# Side-chain requirements for a minibinder against a DUF5348 protein

The DUF5348 domain-containing protein from Thermoanaerobacterium poses a problem of mixed chemistry. The site considered here is built largely from strands, on which nonpolar and aromatic side chains lie among acidic and basic ones. A binder that covers such a surface displaces water from both kinds of group and must offer each a suitable replacement.

Target sequence: MEVINGFVKWNYETDRYNIGGYDLHSGDFVDLWDNWSLRWICGRVEFRDGRYVLLTIDKEIKEFSLNQKAKFYNI

The starting design is a 77-residue minibinder that meets the site with two helices.

Starting sequence: SSEERQRLLEQIQKVSSPIIKKGKKVRKQRAKLAQAQSGGDPDAAERAAEIIEELYDILAPLIAEYRDLADQYDAAQ

Folding the sequences together gives this model.
Amino acid sequence: MEVINGFVKWNYETDRYNIGGYDLHSGDFVDLWDNWSLRWICGRVEFRDGRYVLLTIDKEIKEFSLNQKAKFYNI
Amino acid sequence: SSEERQRLLEQIQKVSSPIIKKGKKVRKQRAKLAQAQSGGDPDAAERAAEIIEELYDILAPLIAEYRDLADQYDAAQ
């Protein structure tokens, strides 16, 4: 398993979020750094209602924010 | 300390093995899902989707545990 550290970007060529040079796909596991709670929020990428979101471990929907500190788990 | 880092490495190895194993199973089930959807077999598609969700529910806490252990390892110096 490879862990890719980076910041959330948008790839206009593929219409996908990108972390550390990797485009994200549904089912990909990601940690997002939440500046409010000072915690990593782990979840998986899902396509919902015409957009990509993070479905958290607690089954909550979180939006990606550009330049958010993140980790991609390349399994 | 050297002892603490070794203990953490052992714990990291314990969580990494099931992450890789479950990840391989997810890839197999996603292939089955695609085959069932292409073949118009909604019961097979539903079964594959249920198994995938179960695998994701297992993987998510393991990945979170891996991250916590890796952070401790890096901090232990």

Each variant is made from the best design so far, called the template, and is compared with it. All structures and effects on binding described here are predicted by computation, and none has been measured.

## 1. R30->G

Replacing R30 in binder helix 1 with glycine is expected to hurt greatly. The arginine only grazes target S26, yet without it the binder has no reliable placement. So marginal a contact does not explain the result, although glycine's flexibility may destabilize the helix. The starting design remains the template.

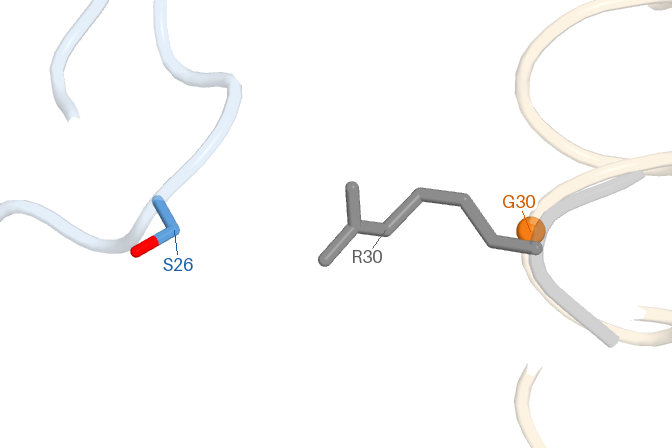
R30->G near target S26, overlaid on the template's pose, with the old side chain gray, the new residue orange and the target blue. Throughout, dashed lines are the polar contacts of just the one model drawn; only those that persist from model to model count as bonds in the text.

## 2. R67->E

With R67->E in helix 2, the design is far less likely to bind, by the model. Binder R67 forms a salt bridge with target D31 and lies against target W40 and K71, whereas the variant cannot be positioned with confidence. The likely cause is charge reversal, which would set one carboxylate against another. The substitution is dropped.

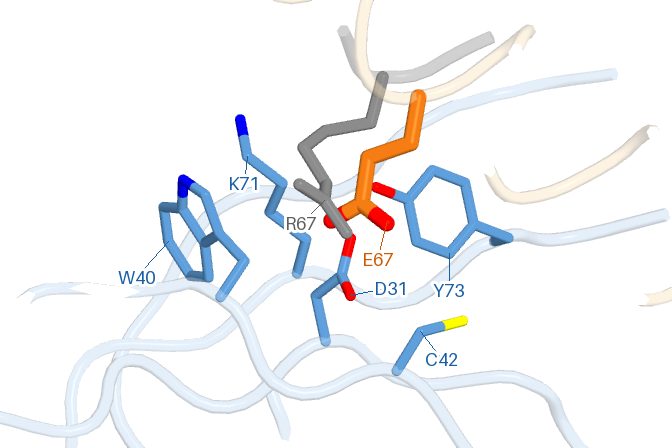
R67->E overlaid on the template's pose, with target D31, W40 and K71.

## 3. A60->V

A60->V, also in helix 2, is expected to help greatly. Alanine reaches only target I57, while valine also meets target F29, C42 and G43. Binder Y56 additionally gains a hydrogen bond to the backbone of target G27. The branched side chain appears to fill nonpolar space that a methyl group leaves empty. This variant becomes the template.

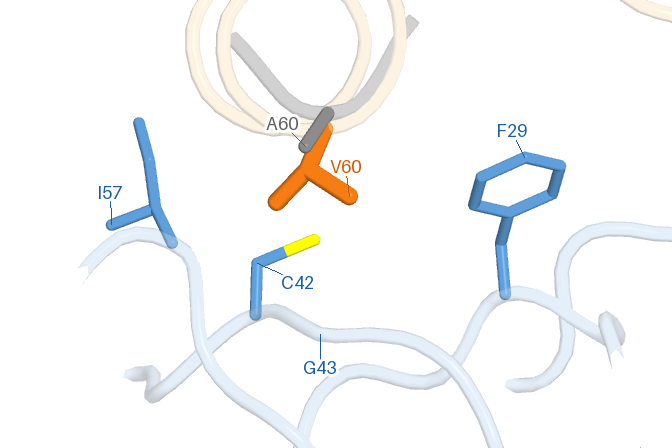
A60->V among target F29, C42, G43 and I57.

## 4. A64->S

The model finds little to choose between A64->S and the template. At this helix 2 position, alanine and serine alike just brush target C42, so the added hydroxyl seems to have little to act on. Alanine is retained.

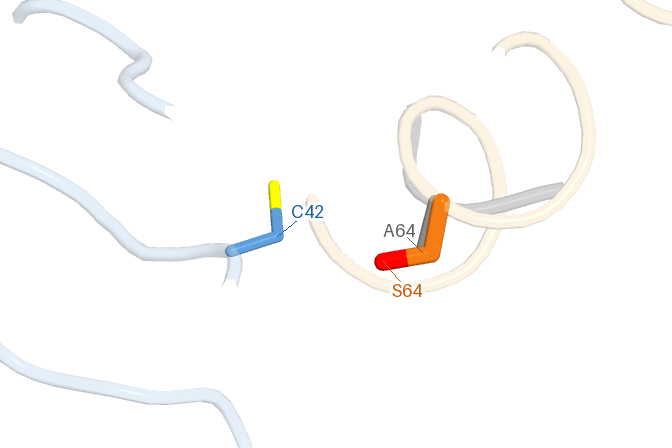
A64->S beside target C42.

## 5. R27->K and R67->N

Together, R27->K and R67->N make binding far less likely, by the model. In the template, R27 of helix 1 hydrogen-bonds to the backbone of target I75, and R67 pairs with target D31. The variant has no dependable binding geometry. Lysine preserves a positive charge and asparagine does not, which casts suspicion on position 67, but this pair cannot separate the effects. The template stands.

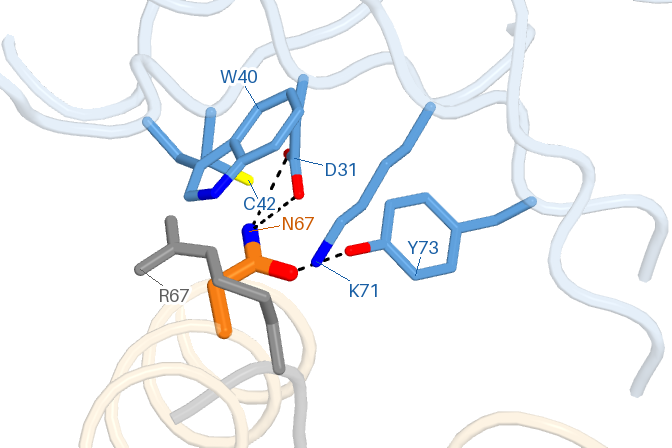
R67->N with target D31, W40 and K71.

## 6. L59->P and R67->M

Combining L59->P with R67->M is expected to hurt severely. Binder L59 rests against target F29 in the template, but no convincing complex emerges for the variant. Methionine cannot form the salt bridge to target D31, and proline, which lacks a backbone amide hydrogen, may distort helix 2. Either could be responsible, and neither is kept.

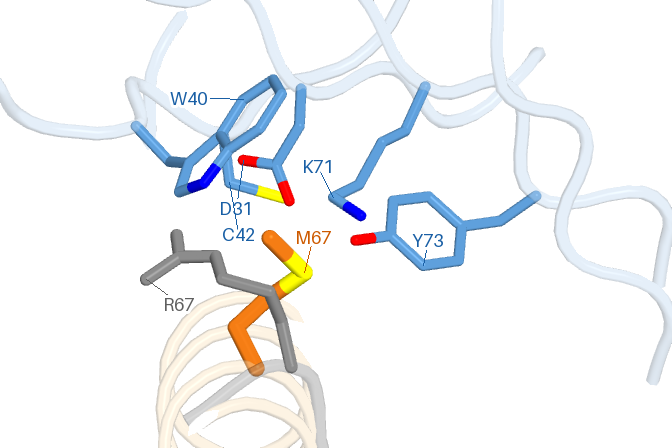
R67->M overlaid on the template's pose, near target D31, W40 and K71.

## 7. L59->P and I63->L

A design carrying L59->P and I63->L is much less likely to bind, by the model. Proline still touches target F29. Leucine keeps the isoleucine's contacts with target F29, C42 and Y73, but exchanges target I75 for M1.

Elsewhere, binder I20, R30 and R67 gain packing against target M1, G27 and D31, respectively, while binder V60 loses target I57. These scattered changes suggest that the helices sit differently, though neither substitution can be blamed alone. Both are discarded.

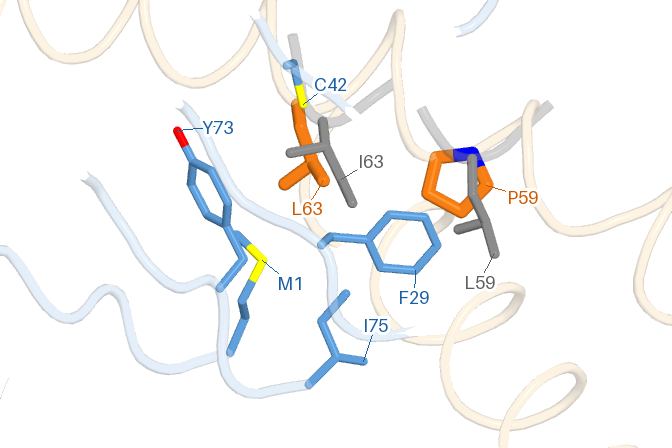
L59->P and I63->L with target M1, F29, C42, Y73 and I75.

## 8. I12->L and Y56->R

I12->L and Y56->R are jointly expected to do considerable harm. Binder I12, in helix 1, has no lasting contact with the target. Binder Y56, in helix 2, lies against target G27, F29 and R44 and hydrogen-bonds to the G27 backbone. The variant's placement is uncertain. Trading an aromatic ring for a positive charge beside target R44 is a plausible cause, although an effect of L12 on the binder's fold cannot be excluded. The template is unchanged.

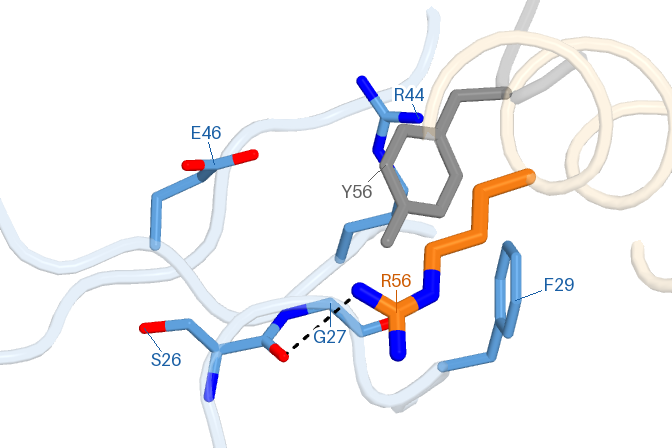
Y56->R with target G27, F29 and R44.

## 9. S38->A

S38->A is expected neither to help nor to hurt appreciably. Neither residue at this helix 1 position makes persistent contact with the target, which fits the neutral result. Serine stays.

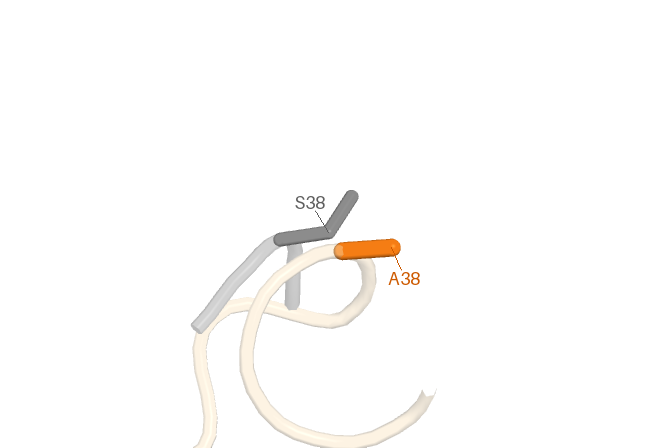
S38->A, with no target residue close enough to be drawn.

## 10. R27->K and Y66->F

With R27->K and Y66->F, the design is more likely to bind, by the model. Lysine preserves the hydrogen bond to the backbone of target I75. In helix 2, phenylalanine retains the tyrosine's packing against target M1 and V3 and adds target Y73. Binder R30 also gains a salt bridge with target E46. Removing the hydroxyl may let the ring settle among nonpolar neighbors, but the credit belongs to the pair. Both substitutions enter the template.

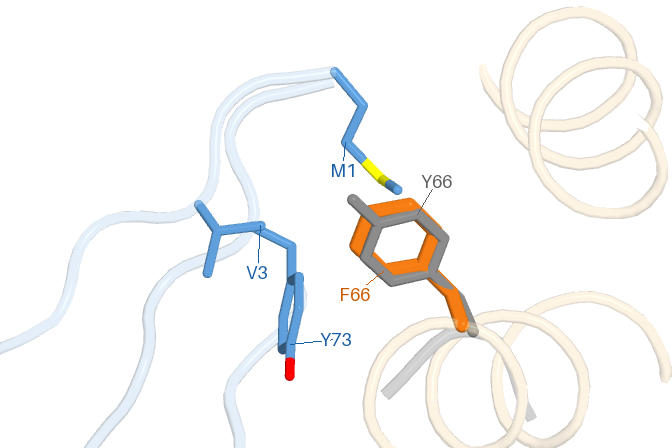
Y66->F with target M1, V3 and Y73.

## 11. R67->N

On its own, R67->N is expected to hurt greatly. The arginine engages target D31, W40 and K71, and with asparagine the model settles on no trustworthy arrangement. A short, neutral amide presumably supplies neither the charge nor the reach needed here. Because the template already carries K27, this result also supports position 67 as the source of the loss in variant 5. Arginine is retained.

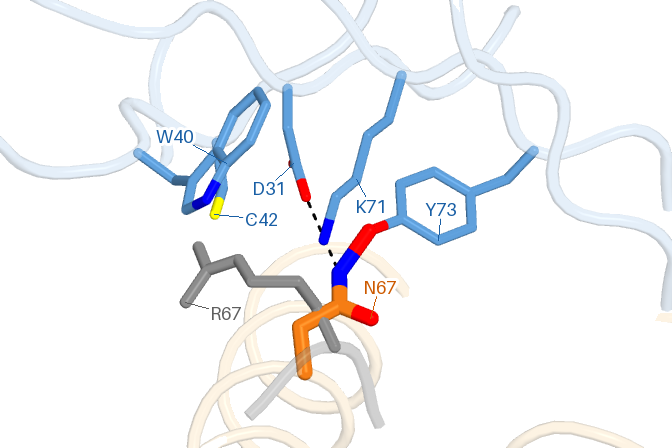
R67->N beside target D31, W40, C42, K71 and Y73.

## 12. P61->E

Binding becomes less likely, by the model, when helix 2 carries P61->E. Both residues touch target I57, but the variant loses the salt bridge from binder R30 to target E46 and the hydrogen bond from binder Y56 to target G27. Although proline usually disfavors a helix, here it may set a local shape that aligns other contacts. It stays in the template.

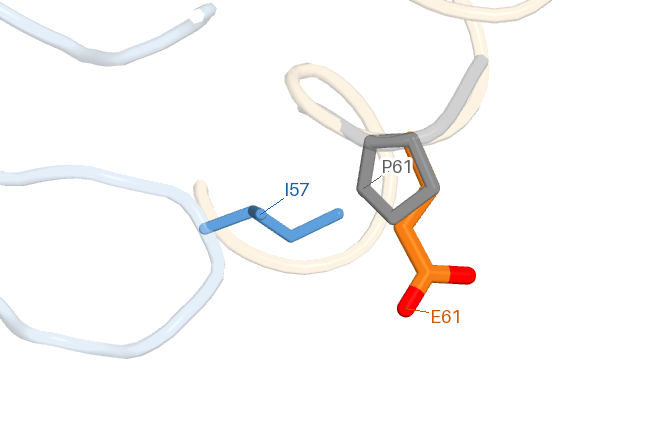
P61->E next to target I57.

## 13. I63->A

Shortening the side chain through I63->A is expected to hurt badly. The isoleucine spans target F29, C42, Y73 and I75, and the alanine variant finds no well-defined position on the target. A methyl group is probably too small to cover this nonpolar patch. The substitution is rejected.

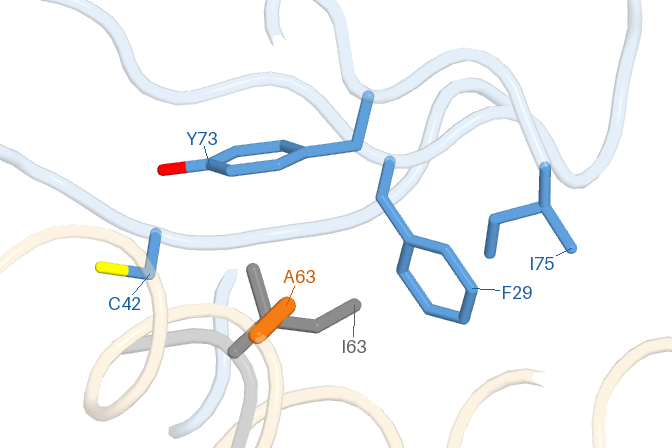
I63->A among target F29, C42, Y73 and I75.

## 14. V60->I

V60->I is expected to help. Isoleucine meets the same target residues as valine, namely F29, C42, G43 and I57, so new partners do not explain the gain. Its extra carbon may fill the same space more completely, continuing the trend from alanine to valine. This variant becomes the template.

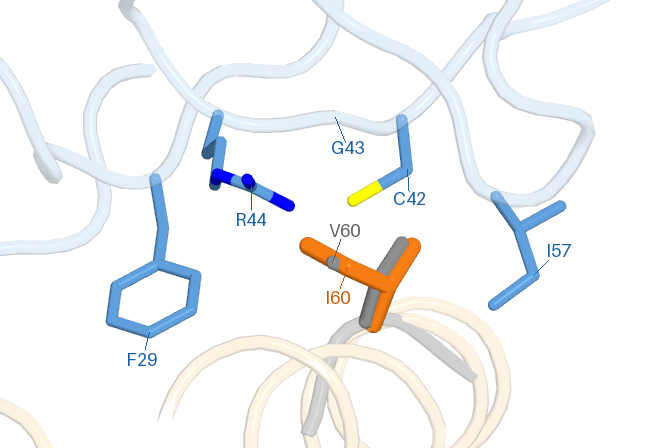
V60->I with target F29, C42, G43 and I57.

## 15. E53->Q and R67->E

The pair E53->Q and R67->E leaves the design far less likely to bind, by the model. Binder E53, in helix 2, forms salt bridges with target R44 and K59, while binder R67 pairs with target D31. No credible pose remains once the first charge is neutralized and the second reversed. R67->E alone is very damaging in variant 2, so the cost of E53->Q is unknown. Neither is carried forward.

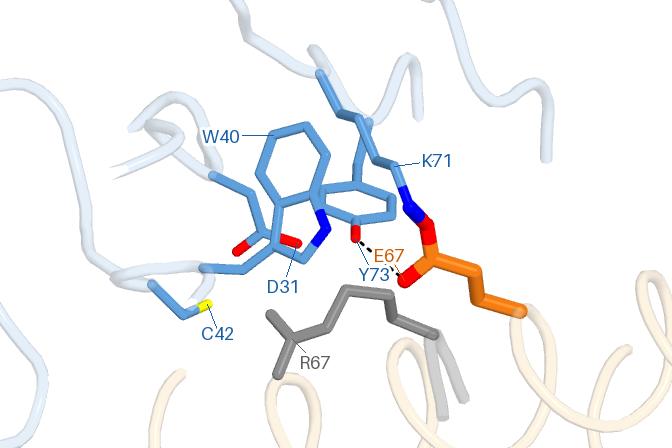
R67->E with target D31, W40 and K71.

## 16. Y56->H and I60->Y

Introducing Y56->H with I60->Y is expected to hurt substantially. Histidine keeps target F29 and R44 and hydrogen-bonds to the latter, but gives up target G27. Tyrosine at position 60 retains target C42 and I57 while losing F29 and G43.

Binder D57, P61 and R67 also part from target K59, I57 and K71, respectively. New packing of binder I20 against target M1 and a salt bridge from binder D71 to target K71 do not compensate. The tyrosine may be too bulky for the space, though its effect is not isolated. The template is kept.

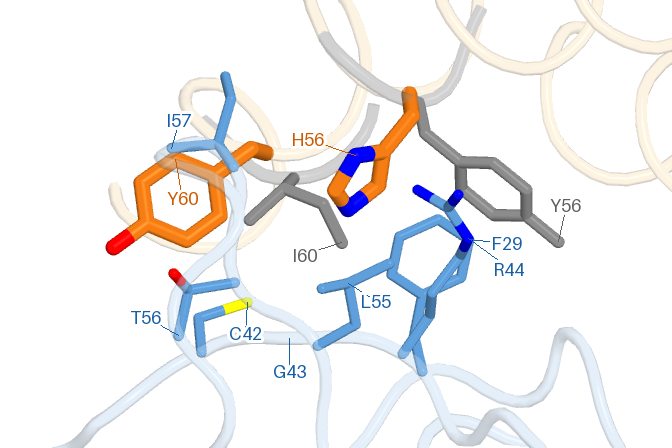
Y56->H and I60->Y with target F29, C42, G43, R44 and I57.

## The resulting design and what the target favors

The best design overall is variant 14, which differs from the start by R27->K, A60->I and Y66->F. By the model, it is far more likely to bind than the starting design, and its interface is predicted with confidence.

Final sequence: SSEERQRLLEQIQKVSSPIIKKGKKVKKQRAKLAQAQSGGDPDAAERAAEIIEELYDILIPLIAEFRDLADQYDAAQ

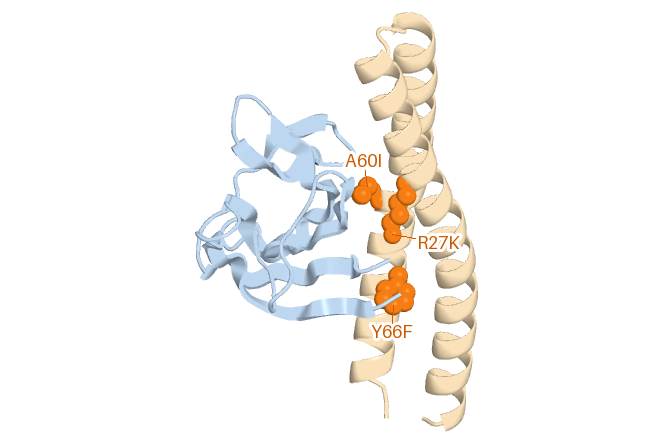
The final complex, with the target pale blue, the binder pale orange and the side chains that differ from the start as orange spheres.

The predictions favor a nonpolar face on binder helix 2, centered on target F29 and C42. Binder position 60 does best with a branched aliphatic side chain, isoleucine ahead of valine, and position 63 strongly prefers isoleucine to alanine. Binder Y56, L59 and F66 extend this face, although the benefit of F66 is seen only together with K27.

Around that core, the predictions favor complementary charges, most clearly binder R67 against target D31. Binder E53 and D57 face the basic patch of target R44 and K59, though neither is tested alone. From helix 1, I19 packs against target M1 and I75, K27 bonds to the target backbone, and R30 pairs with target E46.

The changes to avoid in the binder are loss of the long, positive side chain at 67, glycine at 30, alanine at 63 and glutamate in place of P61. Proline at 59, leucine at 63, tyrosine at 60, and arginine or histidine at 56 also warrant caution, on the weaker evidence of paired substitutions.